The target was holo-[acyl-carrier-protein] synthase from Hydrogenovibrio crunogenus.

Target sequence: MIVGIGTDLVEIARIAALMTKRNEVFAKRILAQQELERFKQHGQPEKFLAKRWAAKEAISKALGTGFTQGVCFTDMIIGHTDQGQPLIELTGKTAEIAQQLGIENWSISISDEAHYAVAFVIAESRS

Starting nanobody, numbered sequentially along the chain: QVQLVESGGGLVQAGGTLKLSCAASGSTSSIFAMAWYRQAPGKQRELVASIGFGGSTYYADSVKGRFTISKDNAENTLYLRMNSLKPEDTAVYYCKAEAQSGYSTRSYWGQGTQVTVSS

A model of the two together, with the target as the first chain:
């Protein structure tokens, strides 16, 4: 059963503008600790952040909470399979809220173009 | 499919130590994250500790410095070493695994093991 669906569209130029003042400060507000090393090594950091922002916004919408009740960006880790497919790992209060909602399955798709990143997230329970 | 079986619970005096185990079987190569949750009577289930991508760990504030999560990949077994146990640690402890399932993530749960800490 679908518990929630989330989508988010992010303009990469807006992320780039937010990064120009204090790149590490802004990145640390969006990225989990586990994601920071990949961010530092990424050749296109504004695209990296835009995709993570879109994904994490979409997760919050699928939860139905937005960034309330202790749901936060840094509890969310976007990992990848060996084939490069994104995977969602939740920690902290965000993980507890997902468990309390009965969510047992996450599906995510992320795409980007020259100017935008988009994410779709589906949260599912077992019937 | 993944099956999880917890063990190592029991009765222990405050200040004592226990080591919980969670044996995973089935499609274990698809597991990318594992965690311990606990549920005390009359309370909601809470995250205790997790181990995920790259071996990164998370601990709830209430257990930091006392509990250690680890995983034996060769035996597909998750551990929780619990030191300096307190009566408020009394709960059923559940093992959780998150596994890749096609293009999605699926969660699997064990049946739980009881931990009781007496004063």

All structures and binding effects described here were predicted by computation, and none was measured.

## Step 1: Two serines to glycine

With S56→G/S104→G, the nanobody was expected to be a stronger binder than the starting design, and it became the reference, the design on which further changes were made. In CDR2, S56 had rested against target Q34, which G56 only grazed. In CDR3, position 104 stayed in marginal contact with target L87, W106 and S107, while binder Y103 lost its packing against target Q85. These contacts did not explain the gain, and neither change was tested alone.

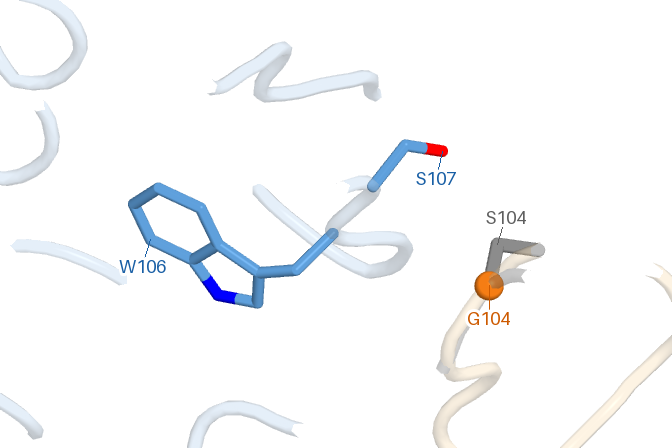
S104→G, with the old side chain in gray, the new residue in orange and target W106 and S107 in blue. Each close-up shows one of several predicted models, with close polar atoms joined by dashes; the text follows the consensus of the predictions, so the two can differ.

## Step 2: Aspartate at 56

G56→D in CDR2 was expected to give a much weaker binder than the reference. Glycine had lain just within reach of target Q34, but the aspartate variant could not be placed reliably, leaving its contacts unknown. Since serine had also been accommodated here, the negative charge or the extra bulk may have been responsible.

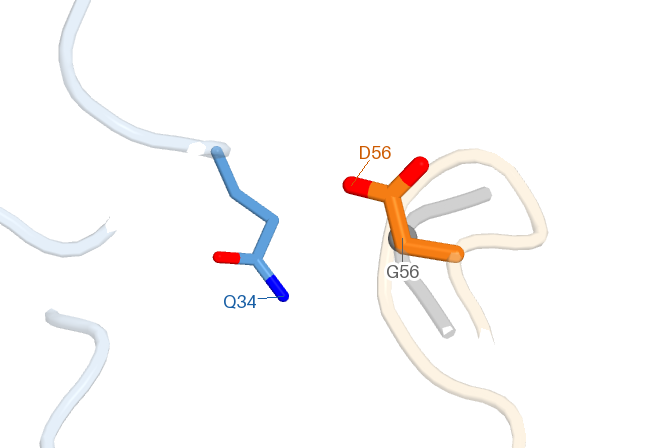
G56→D beside target Q34.

## Step 3: Leucine at 54

A much weaker binder was also expected from G54→L. This CDR2 glycine had made no consistent contact with the target, and the variant had no dependable binding mode. Glycine can adopt backbone angles that are unfavorable for leucine, so the change may have distorted the loop next to binder F53.

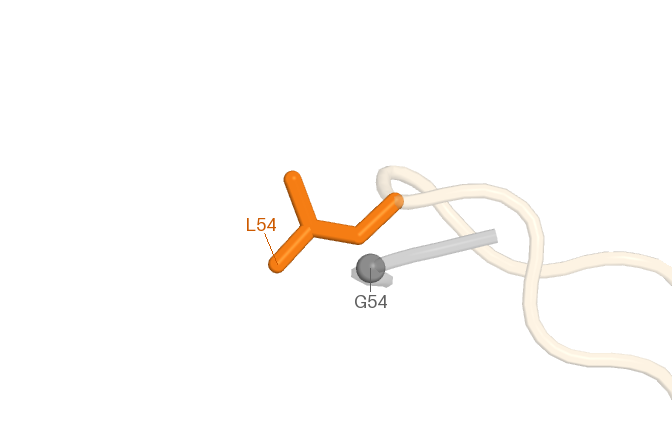
G54→L laid onto the reference pose, with no target residue close enough to be drawn.

## Step 4: Leucine at 53

The CDR2 change F53→L was expected to make a weaker binder and was not kept. F53 had packed against target I77, G79, L87 and E89. Leucine preserved the backbone hydrogen bond to E89 but lost that packing, and binder L47 also lost contact with target G92. In this background, the smaller side chain probably covered the target's strand surface less well than the flat ring.

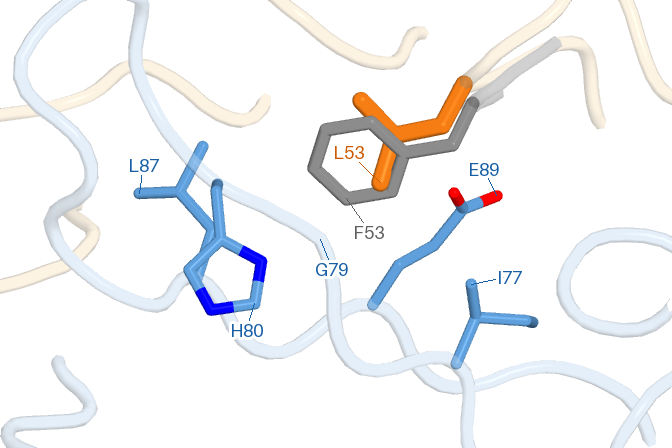
F53→L with target I77, G79, H80, L87 and E89.

## Step 5: Tryptophan at 58

After Y58→W, the nanobody was expected to be a far weaker binder. The CDR2 tyrosine had lain against the target loop at T91 and G92, whereas no trustworthy complex emerged with tryptophan. A glycine leaves its backbone exposed for a ring to lie on, and the larger indole may have fitted that spot poorly.

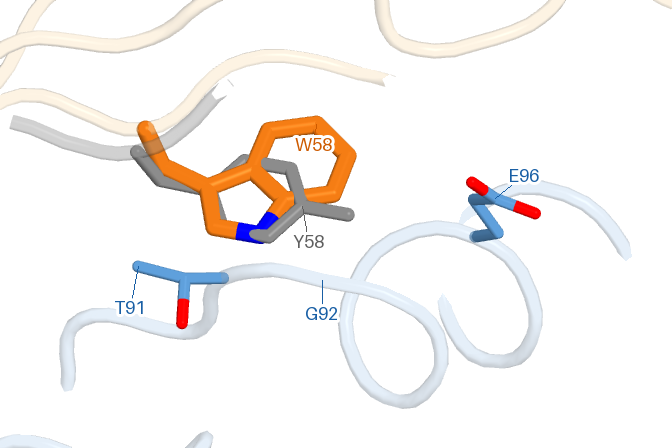
Y58→W near target T91, G92 and E96.

## Step 6: Adjacent leucines in CDR2

Combining F53→L/G54→L produced what was expected to be a much weaker binder. The pair removed both the ring that had covered the target strands and the flexible glycine beside it, and the variant's placement was uncertain. The result resembled G54→L alone, with no sign that either change compensated for the other.

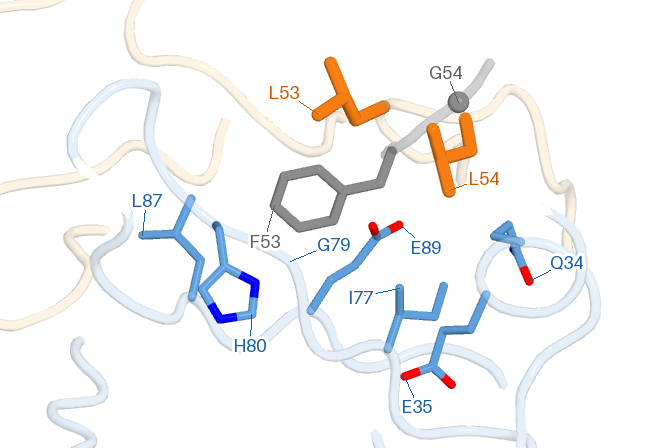
F53→L/G54→L with target residues including Q34, I77, G79, L87 and E89.

## Step 7: The leucine pair with serine at 104

F53→L/G54→L/G104→S was likewise expected to be a much weaker binder than the reference. G104 in CDR3 had only skimmed target L87, W106 and S107, and restoring serine there did not recover a well-defined complex. Leucine at 54, shared with steps 3 and 6, remained the likeliest cause.

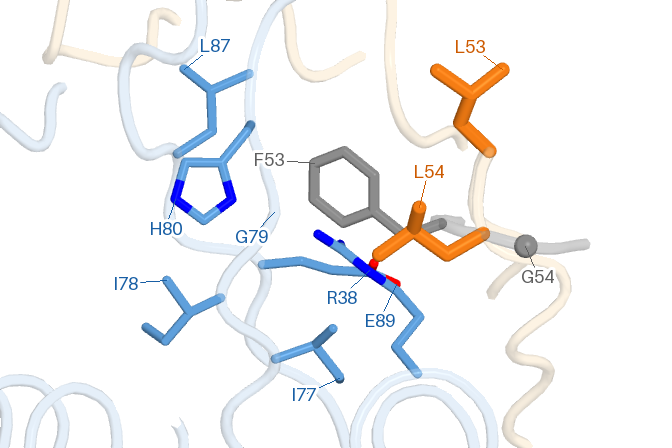
F53→L/G54→L laid onto the reference pose, with target residues including R38, I77, G79, L87 and E89.

## Step 8: Valine at 50 and tyrosine at 53

The expectation for S50→V/F53→Y, both in CDR2, was a far weaker binder. S50 had brushed target T91, while F53 had covered the patch around target I77 and L87. The variant could not be positioned with confidence. Either the branched valine or the added hydroxyl might have been hard to accommodate, but their effects were not separated.

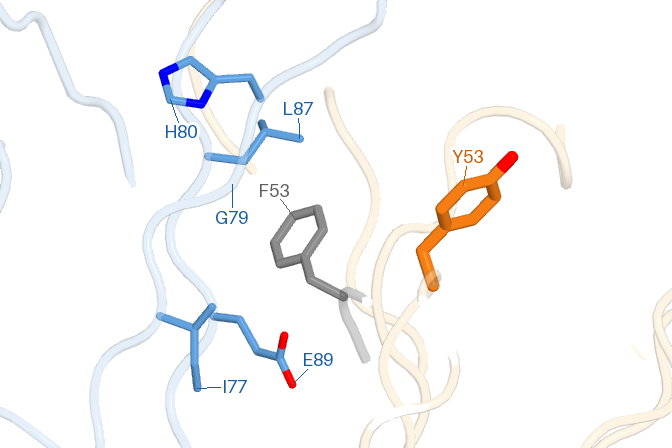
F53→Y laid onto the reference pose, with target I77, G79, H80, L87 and E89.

## Step 9: Threonine at 58 and tyrosine at 104

With Y58→T/G104→Y, the design was expected to be a much weaker binder. One change took the CDR2 ring away from target T91 and G92, and the other put a large ring where CDR3 had passed close to target L87, W106 and S107. No reliable geometry emerged, so lost packing and new crowding both remained possible explanations.

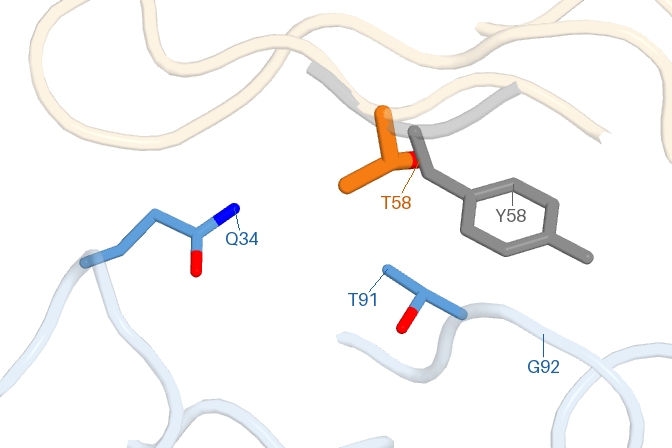
Y58→T near target Q34, T91 and G92.

## Step 10: Positions 53, 98 and 104

F53→L/E98→A/G104→S was expected to be a stronger binder, and all three changes entered the reference. This time L53 packed against target I77 while keeping the backbone hydrogen bond to E89. In CDR3, E98 had grazed target I88, whereas A98 made no lasting contact. S104 lightly touched target W106 and S107, and binder Q100 gained a hydrogen bond to target Q85.

Because F53→L alone had been unfavorable, its companions apparently offset that loss or altered how leucine sat. Removing a carboxylate near the nonpolar target I88 was a plausible benefit, but E98→A was never tested alone.

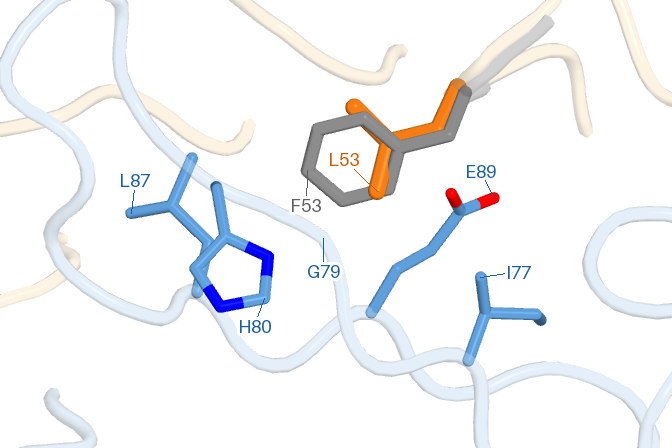
F53→L against target I77, G79, H80, L87 and E89.

## Step 11: Methionine at 32 and leucine at 58

Against the new reference, F32→M/Y58→L was expected to be a far weaker binder. F32 in CDR1 had lain across target L87, I88 and E89, and Y58 in CDR2 against T91 and G92. With both rings replaced, the binding mode was unresolved. Hydrophobic character alone may have been insufficient at one or both sites.

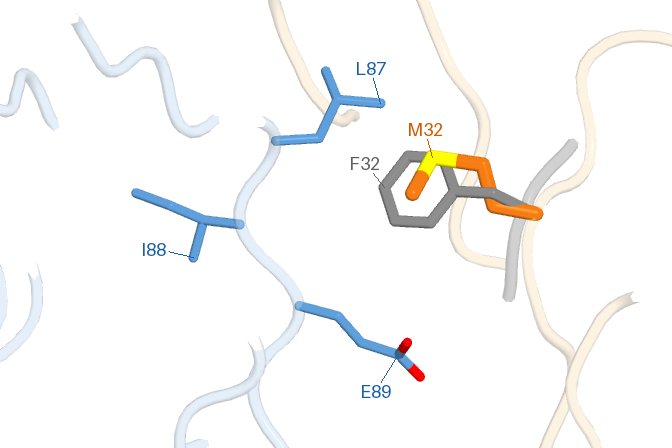
F32→M beside target L87, I88 and E89.

## Step 12: Positions 53, 100 and 105

A much weaker binder was expected after L53→I/Q100→P/T105→N. Binder L53 had contacted target I77 and E89. In CDR3, Q100 had packed against target T81 and hydrogen-bonded to Q85, and T105 had paired backbone to backbone with target W106. The new contacts could not be established. Proline removed the side-chain amide and may have constrained the loop, although the other changes could also have contributed.

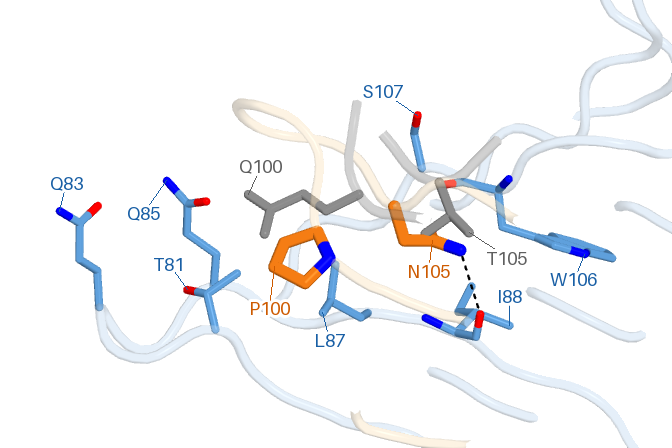
Q100→P/T105→N with target residues including T81, Q85, L87 and W106.

## Step 13: Two tyrosines and an aspartate

F32→Y/L53→Y/G102→D was expected to give a much weaker binder. In CDR1, Y32 still packed against target L87 and hydrogen-bonded to the I88 backbone, but lost the packing against I88 and E89. In CDR2, Y53 retained leucine's contacts, reached target G79 and hydrogen-bonded to R38. In CDR3, D102 only skirted target Q85, as glycine had.

The contacts did not account for so large a loss. One possibility was that the new hydrogen bonds failed to repay the cost of taking polar groups out of water.

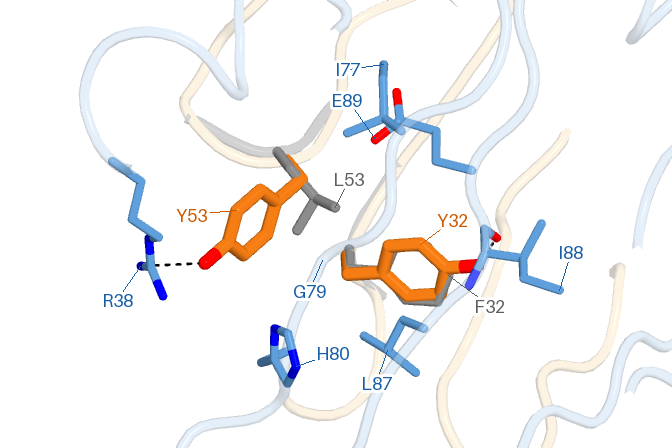
F32→Y/L53→Y with target residues including R38, I77, G79, L87 and I88.

## Step 14: Glutamine at 58 and tyrosine at 106

Y58→Q/R106→Y left a design expected to be a far weaker binder. R106 in CDR3 had packed against target N105 while sitting near the like-charged target R126. Tyrosine removed that binder charge, but Y58→Q also removed the ring from target T91 and G92, and no convincing complex resulted. Any benefit from reduced repulsion could not be judged from this pair.

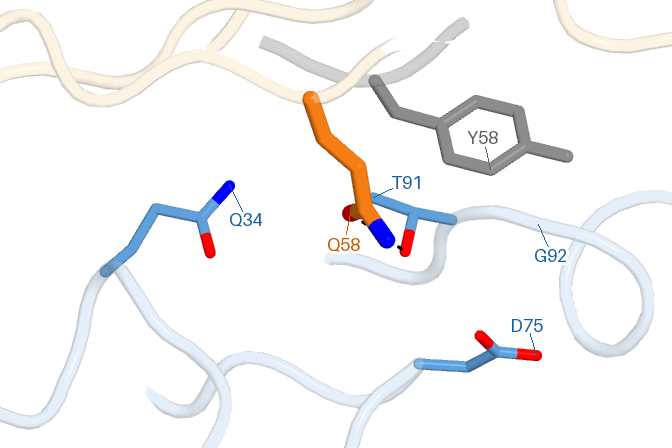
Y58→Q near target Q34, D75, T91 and G92.

## Step 15: A change in each CDR

The F32→M/T57→D/T105→L variant was expected to be a much weaker binder. M32 kept contact with target L87 but lost I88 and E89, and position 57 had no steady partner before or after. L105 retained the backbone pairing with target W106 and added packing against L87.

Elsewhere, binder L53 gained packing against target E89 as binder A33 lost it. Binder L47 parted from target G92, and binder Q100 lost its hydrogen bond to target Q85. These scattered losses probably outweighed the gains, though no single change could be blamed.

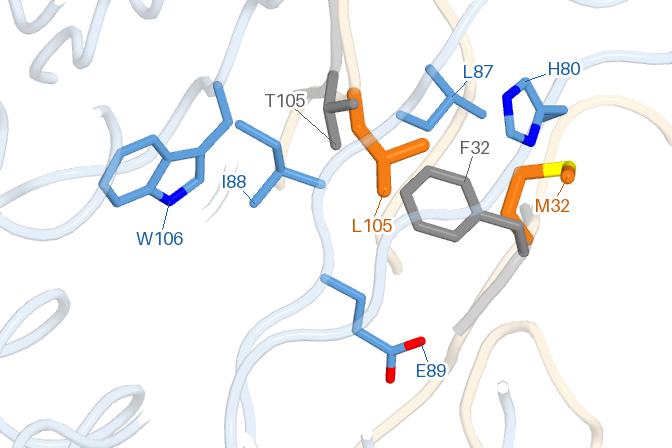
F32→M/T105→L with target H80, L87, I88, E89 and W106.

## Step 16: Serine at 52

On its own, G52→S in CDR2 was expected to make a far weaker binder. Glycine had just reached target E89, whereas serine hydrogen-bonded to target Q34. Binder T105 gained a hydrogen bond to the target I88 backbone, as did binder W109 to target E104. However, binder L53 lost both its packing against target I77 and its backbone bond to E89, and binder Q100 lost its bond to target Q85. Even this small side chain appeared to displace CDR2 from the target strands.

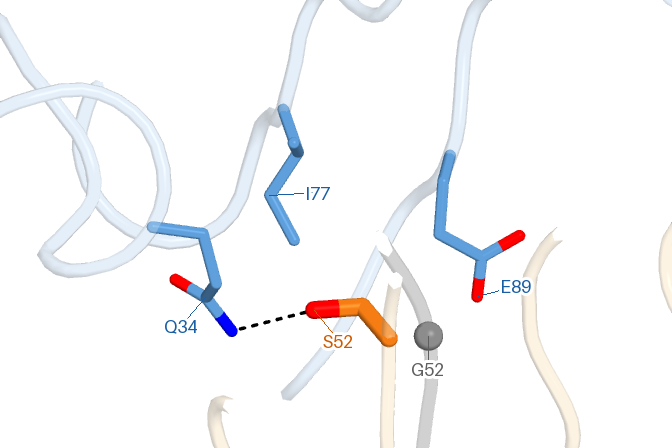
G52→S with target Q34, I77 and E89.

## Step 17: Aspartate at 55

G55→D in CDR2 was expected to make a stronger binder and was carried into the reference. Neither residue made a consistent contact with the target, so direct interactions did not explain the gain. Aspartate often suits turns and is comfortable in water, so it may have favored a useful loop shape.

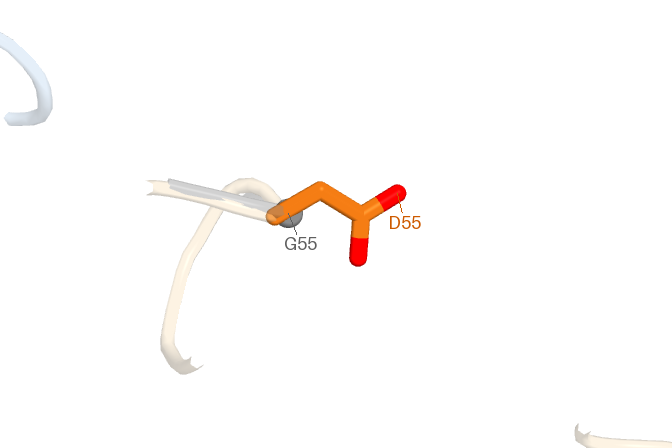
G55→D, with no target residue close enough to be drawn.

## Step 18: Alanine at 52

With G52→A, the nanobody was expected to be a much weaker binder, and the reference was retained. The change added only a methyl group where CDR2 had brushed target E89, yet the variant had no well-supported placement. Together with the serine result, this suggested that position 52 needed glycine's small size or its backbone freedom.

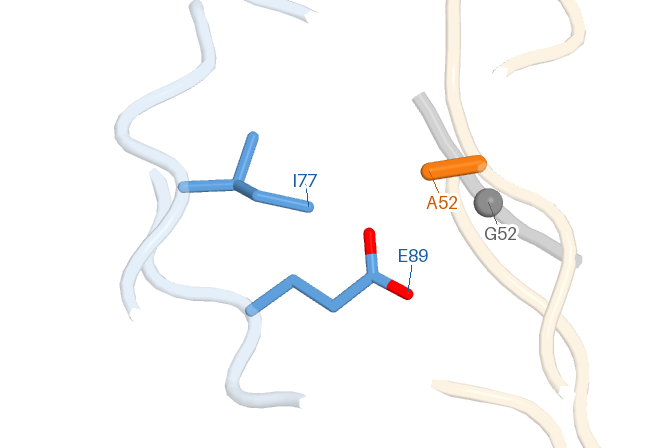
G52→A near target I77 and E89.

## The final design

The best design was the reference from step 17: QVQLVESGGGLVQAGGTLKLSCAASGSTSSIFAMAWYRQAPGKQRELVASIGLGDGTYYADSVKGRFTISKDNAENTLYLRMNSLKPEDTAVYYCKAAAQSGYSTRSYWGQGTQVTVSS

It carried F53→L/G55→D/S56→G/E98→A, with position 104 back at its original serine. It was expected to be a much stronger binder than the starting nanobody, and its interface was predicted with confidence.

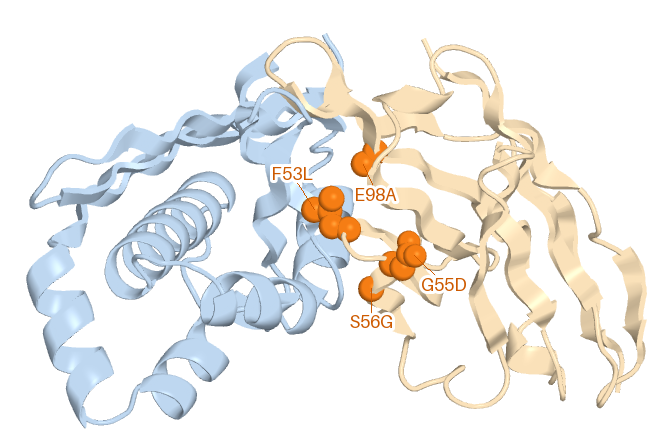
The whole final complex, with the target in pale blue, the binder in pale orange and the side chains that differ from the start as orange spheres.

## What the predictions favored

The predictions favored nonpolar coverage of the target strands, supported by backbone hydrogen bonds. Binder F32 covered target L87, I88 and E89, with binder A33 also against E89. Binder L53 packed against target I77 and made a backbone bond to E89, and binder Y58 lay on target T91 and G92. Every variant replacing F32 or Y58 fared much worse, although only Y58→W was tested alone. Position 53 suited phenylalanine, or leucine when accompanied by A98 and S104.

In CDR3, T105 and S107 paired with the backbone of target W106 and E104, while binder Q100 and Y103 packed against target T81 and Q85. The framework, never varied, also carried much of the interface. Its Y37, R45 and W109 gathered around target Q99, its Q44 hydrogen-bonded to target Q100, and its L47 covered target T91, G92 and E96. The like-charge pairing of binder E46 with target E96 remained untested.

In CDR2, the predictions favored glycine at 52, 54 and 56 and aspartate at 55, even though these residues had little or no target contact. They argued against even small side chains at 52, bulk at 54, aspartate at 56, and giving up established packing or backbone pairing for new side-chain hydrogen bonds.